# Mutating a minibinder against a DUF4186 protein

A lone tryptophan, next in sequence to an arginine, marks the site on our target, a DUF4186 domain-containing protein from Actinomycetes. Facing it is a 92-residue minibinder. Every structure and binding effect here is computed, not measured.

Target sequence: MTSSPDPRSLDQLLDALARQPFRARFHLRGRDRATAGLKGPATLRWHAYDLIAKRLAPAEPYKDGRQTPYRGHPVFVAQHATATCCRSCLQRWHGIPKGRTLTRDEHVYVVDVICHWIAREMAGGAFSGQDPCRADPDHEIS

Starting binder: PRRVKLRYVGFEYTLEEDEEHFEDNYHLLLEMLMDYQEKSGPNVILVLPGGIPVTKEMLMEYLDEDDEEKLREIARRFLEYLIDEAERRASQ

Predicted structure:
Amino acid sequence: MTSSPDPRSLDQLLDALARQPFRARFHLRGRDRATAGLKGPATLRWHAYDLIAKRLAPAEPYKDGRQTPYRGHPVFVAQHATATCCRSCLQRWHGIPKGRTLTRDEHVYVVDVICHWIAREMAGGAFSGQDPCRADPDHEIS
Amino acid sequence: PRRVKLRYVGFEYTLEEDEEHFEDNYHLLLEMLMDYQEKSGPNVILVLPGGIPVTKEMLMEYLDEDDEEKLREIARRFLEYLIDEAERRASQ
């Protein structure tokens, strides 16, 4: 899972994140959604790479004592939704150990996760993201 | 400032009360709290000032409102709980 991820594996991880109540609350809306649309995927990827290099990649990224903002840039929203917001969350969800600088492959992986989430968010306009027949009975069999 | 070492999903974390380290971890603390509440059932884990229990619905409401001050306070209370529990266990 630490190399270039299969898109289906990444979708499964993002689906698991979307089921965690804290992570499920982060969505692109308002100004952040407008910014994502205006800048487009290529520009956002470069922004993500730069922001991650400065704010997450160092071995001790919070020397200024500030957590990733909740809003103000589409990448920040994505970081909270994907648990790439801090090294402790990155370790829990992505298995990347804290205490050392991210490798180049790990840096690229984090950017891929962020950009994939943003792309899913911008493509999704559905009200619920689930079947309108949401009354799926509790299937204990599966 | 006090601290606690704990294992969470295969990794060991040292969680500390000092503001700089707290800021690094408070989202993880909120995530842990929500997982803890789900596994513990309807038990009230934390009580905010004024006797208000912390519930999943309250956390979701504060997230919807971007109420960082309340979210930090809840995370601090949960960290205090974890430290107190660790100290209680060490004294047994």

Each trial makes one mutation in the working design, the best binder so far, and is judged against it.

## Trial 1: M60D

Q: What happens when aspartate replaces the binder's Met60, in helix 2?

A: The result is a far better predicted binder, and M60D is carried forward. Methionine rests against target Arg25, whereas aspartate forms a salt bridge with it. Complementary charge probably explains the gain.

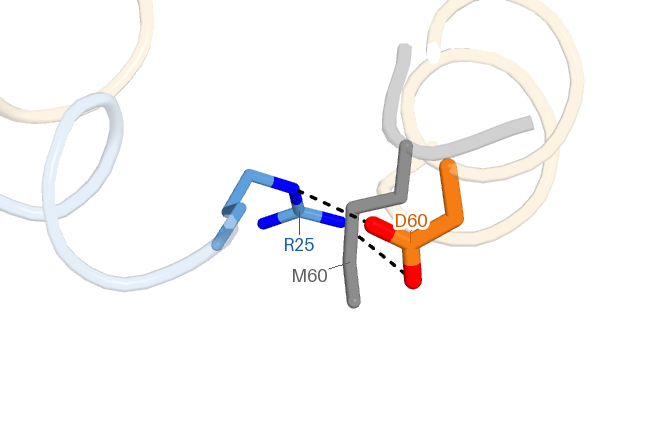
M60D beside target Arg25, with the old side chain gray, the new one orange and the target blue. These views use one predicted model apiece and draw its polar contacts as dashes; a bond that most other predictions lack is treated as absent in the text.

## Trial 2: D24Y

Q: How does tyrosine fare in place of binder Asp24, in helix 1?

A: It underperforms badly in silico. Aspartate pairs with target Lys98 and makes a backbone hydrogen bond to target Ser88, while the variant cannot be reliably placed. Lost charge or added bulk could be responsible.

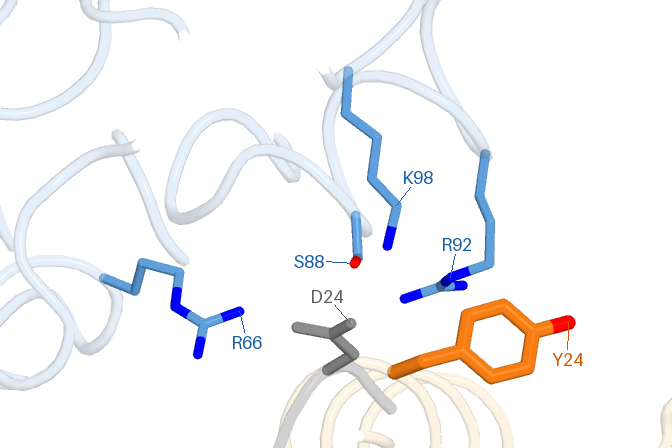
D24Y with target Ser88, Arg92 and Lys98.

## Trial 3: L63E

Q: What if binder Leu63, in helix 2, becomes glutamate?

A: The predicted effect is strongly negative. Leucine lies against target Arg25, Phe26 and Tyr70, and glutamate yields no trustworthy complex. Despite the arginine, this aromatic patch seems a costly place to bury a charge.

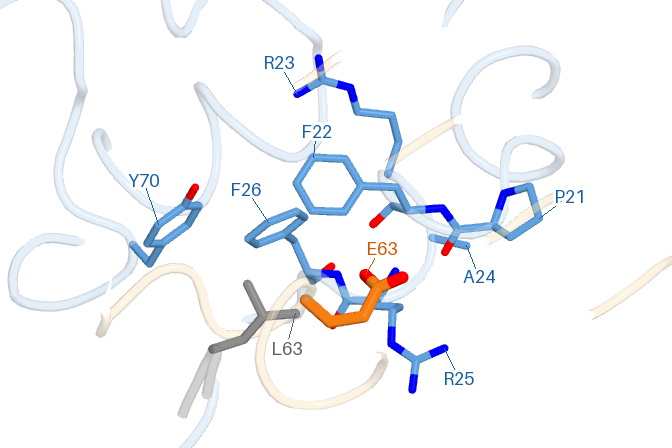
L63E with target Arg25, Phe26 and Tyr70.

## Trial 4: E31Y

Q: What does tyrosine do at binder Glu31, in helix 1?

A: It is computed to be highly unfavorable. Glutamate bridges target Arg23 and Arg92 and hydrogen-bonds to the site's tryptophan, Trp93. With tyrosine the binding mode becomes uncertain, plausibly because a neutral ring cannot satisfy both arginines.

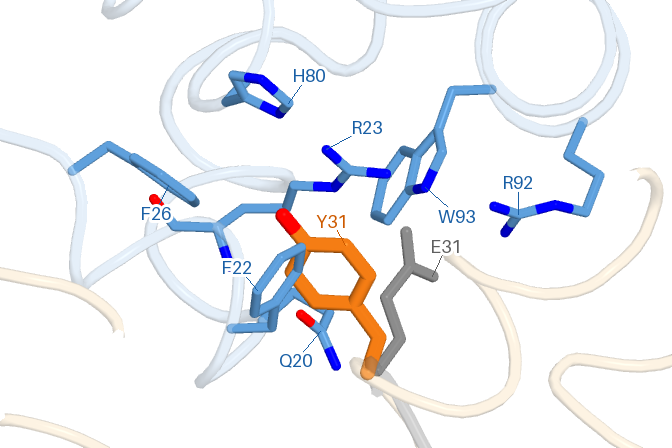
E31Y with target Arg23, Arg92 and Trp93.

## Trial 5: E68F

Q: And phenylalanine for binder Glu68, in helix 3?

A: This is a much poorer predicted binder. Glutamate leans on target Tyr70, but the variant has no dependable pose. A rigid ring may fit poorly where a flexible, polar chain lies.

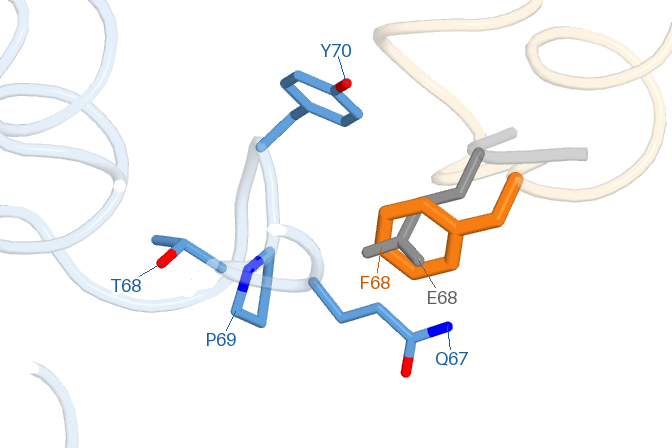
E68F with target Pro69 and Tyr70.

## Trial 6: Y26F

Q: What follows from turning binder Tyr26, in helix 1, into phenylalanine?

A: The mutant severely underperforms in silico. Tyrosine hydrogen-bonds to target Gln67 and Tyr70, and phenylalanine leaves the complex ill-defined. Only the hydroxyl differs, so its hydrogen bonding probably helps position the binder.

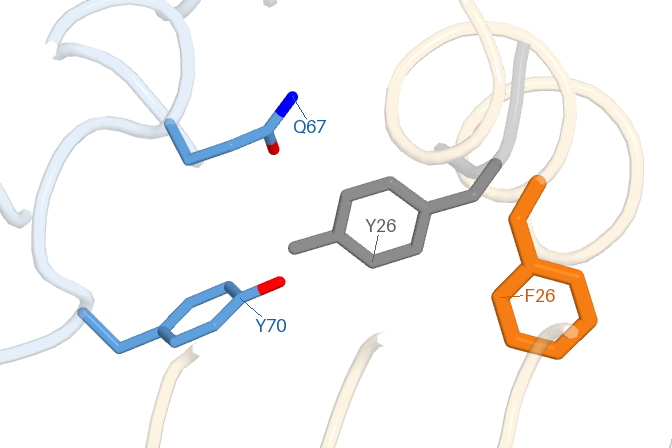
Y26F with target Gln67 and Tyr70.

## Trial 7: K56G

Q: Suppose binder Lys56, in helix 2, becomes glycine?

A: The predicted effect is large and negative. Glycine removes a positive charge near target Arg25 but scarcely reaches that residue. Binder Leu63 also loses contact with it, and binder Glu31 loses its salt bridge to target Arg92. Glycine may loosen the helix and shift the interface.

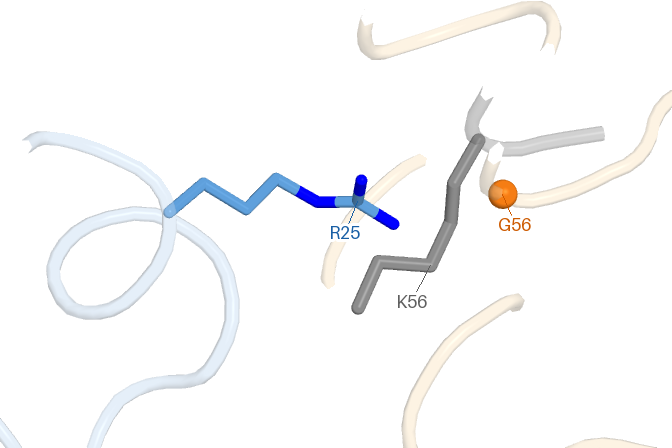
K56G with target Arg25.

## Trial 8: L63I

Q: How does isoleucine compare with the binder's Leu63?

A: It outperforms leucine in silico, and L63I joins the working design. Isoleucine keeps the packing on target Arg25 and Phe26 but drops Tyr70, and binder Asp66 comes away from target Arg71. Its branching may fit better, though the contacts alone do not explain the gain.

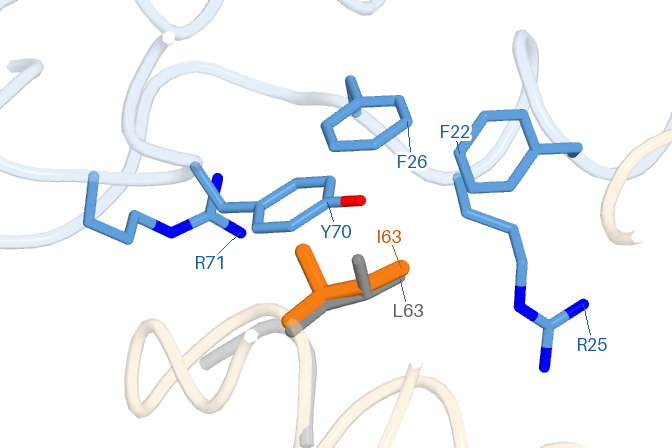
L63I with target Arg25, Phe26 and Tyr70.

## Trial 9: L28D

Q: What about aspartate for binder Leu28, in helix 1?

A: The mutation is computed to be very unfavorable. Leucine rests on target Arg92, while aspartate gives no convincing pose. Arginine has a hydrocarbon stem as well as a charged tip, and nonpolar contact appears to suit it here.

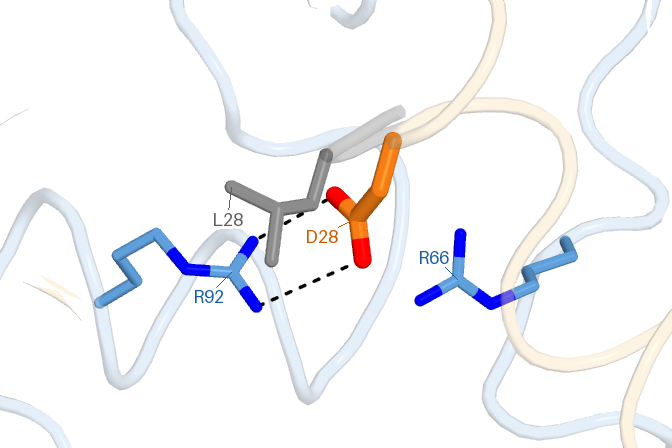
L28D with target Arg66 and Arg92.

## Trial 10: D64Y

Q: What comes of tyrosine at binder Asp64, in helix 2?

A: It makes a poorer predicted binder. A salt bridge with target Arg71 gives way to a backbone hydrogen bond, probably an inadequate substitute. Binder Tyr8 also loses a hydrogen bond to target Gln20.

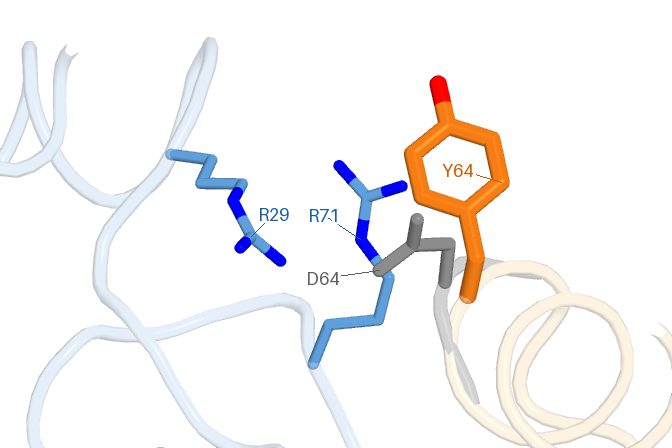
D64Y with target Arg29 and Arg71.

## Trial 11: E23N

Q: What if asparagine replaces binder Glu23, in helix 1?

A: The predicted effect is positive, so E23N is kept. Asparagine still touches target Arg66 but gives up the salt bridge, and contacts elsewhere with target Gln20, Pro21 and Arg25 lapse. These losses leave the gain unexplained, although exposed salt bridges often contribute little.

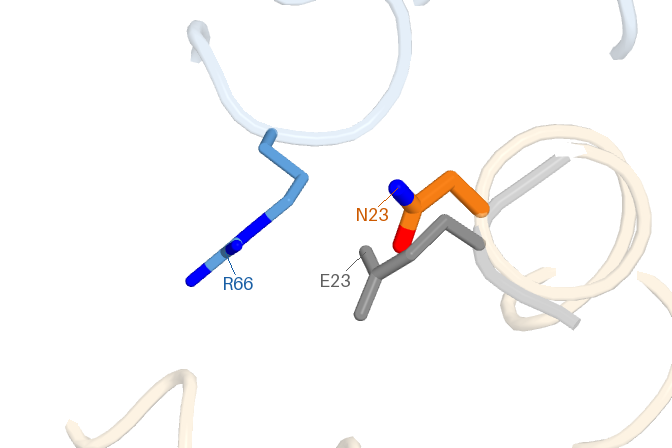
E23N with target Arg66.

## Trial 12: D35N

Q: And asparagine for binder Asp35, further along that helix?

A: The variant greatly underperforms in silico. Both residues only graze target Gln20 and Pro21, so contacts offer no explanation. Longer-range attraction to the arginine-rich site is one possible role for the acid.

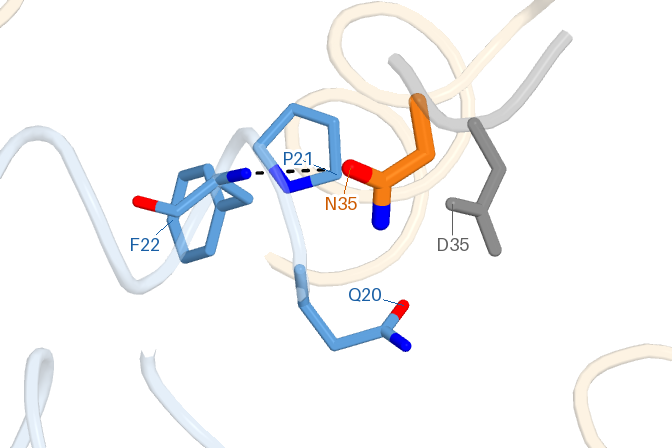
D35N with target Gln20, Pro21 and Phe22.

## Trial 13: E31Q

Q: How does glutamine fare at binder Glu31?

A: It gives a far poorer predicted binder. Glutamate engages target Arg23, Arg92 and Trp93, whereas glutamine leaves the placement in doubt. The two are nearly the same size, so this trial, alongside E31Y, points to a need for negative charge.

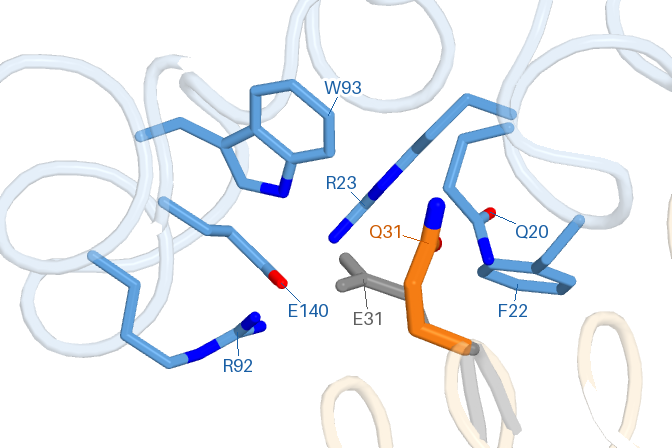
E31Q with target Arg23, Arg92 and Trp93.

## Trial 14: F11Q

Q: What happens when binder Phe11, in strand 2, becomes glutamine?

A: The predicted effect is about neutral, and Phe11 stays. Neither side chain touches the target consistently.

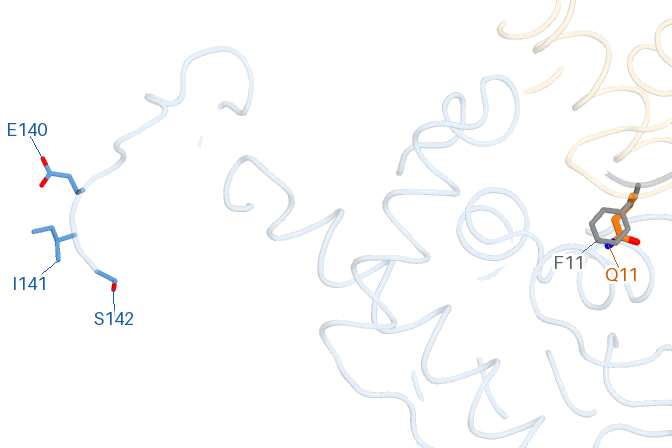
F11Q with target Glu140, Ile141 and Ser142.

## Trial 15: F11W

Q: And tryptophan at the same position?

A: It performs about equally in silico and is not adopted. The larger ring also finds no lasting contact, suggesting that this position lies outside the interface.

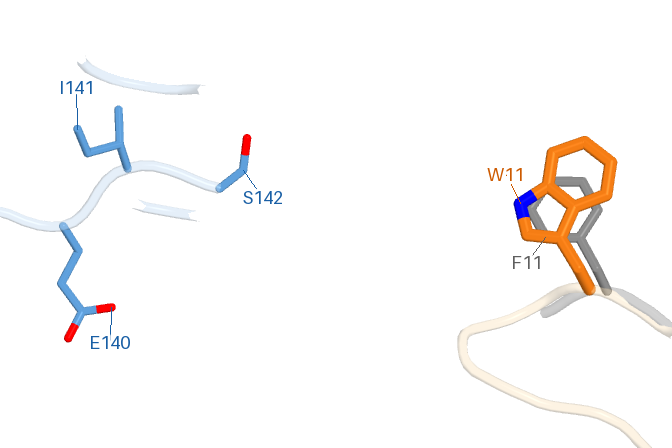
F11W with target Glu140, Ile141 and Ser142.

## Trial 16: Y8L

Q: What does leucine do in place of binder Tyr8, in strand 1?

A: It is computed to be strongly unfavorable. Tyrosine brushes target Gln20, leucine makes no stable contact, and binder Phe11 now meets target Arg92. The strands may shift, but the small lost contact hardly explains the drop.

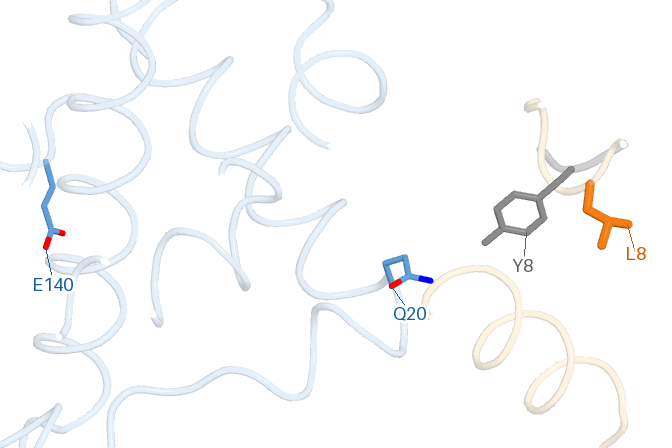
Y8L with target Gln20 and Glu140.

## Trial 17: D60E

Q: Suppose binder Asp60 lengthens to glutamate?

A: The predicted effect is negative. The salt bridge with target Arg25 becomes simple packing, and binder Lys56 stops leaning on that arginine. New contacts elsewhere with target Gln67 and Arg71 do not compensate. Length apparently matters as well as charge.

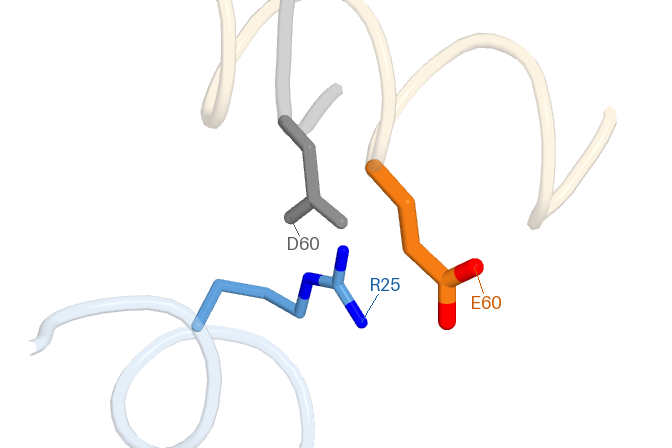
D60E with target Arg25.

## Trial 18: I63Y

Q: What about tyrosine for binder Ile63?

A: It underperforms in silico by a wide margin. Isoleucine nestles against target Arg25 and Phe26, while tyrosine yields no reliable complex. The ring is probably too large for the space.

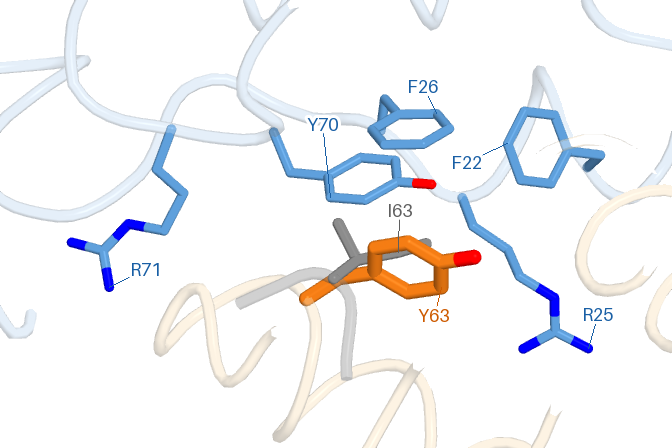
I63Y with target Arg25, Phe26 and Tyr70.

## The resulting design

The best design carries M60D, L63I and E23N. It is a far better predicted binder than the start, and its interface is modelled with confidence.

Final binder: PRRVKLRYVGFEYTLEEDEEHFNDNYHLLLEMLMDYQEKSGPNVILVLPGGIPVTKEMLDEYIDEDDEEKLREIARRFLEYLIDEAERRASQ

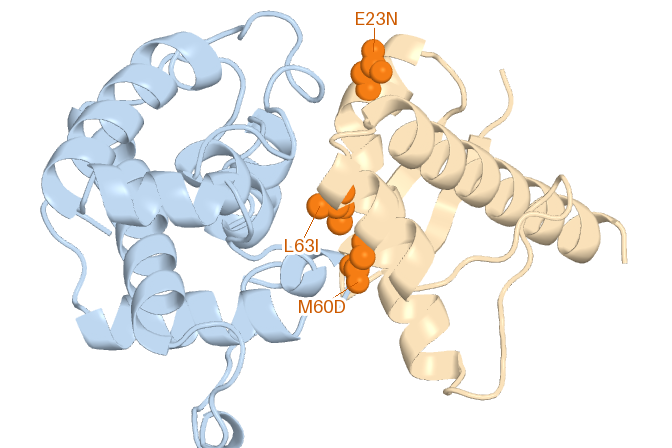
The final complex, target pale blue and binder pale orange, with the side chains from E23N, M60D and L63I as orange spheres.

## What this target wants

The predictions favor well-placed acids facing the target's basic residues: binder Glu31 at target Arg23, Arg92 and Trp93, the short binder Asp60 at target Arg25, and binder Asp24 and Asp64 at target Lys98 and Arg71, respectively.

They also favor aliphatic side chains at binder positions 28 and 63, with isoleucine the best tried at 63, and the hydroxyl of binder Tyr26 near target Tyr70. Binder position 23 does better with asparagine than glutamate, while position 11 tolerates both replacements tried.

On the binder, the predictions argue against acids at 28 or 63, aromatic rings at 24, 31, 63, 64 or 68, amides at 31 or 35, glycine at 56 and leucine at 8. A nearby target arginine is not enough reason to add an acid, because the predicted benefit depends on where the charge sits and what packing it replaces.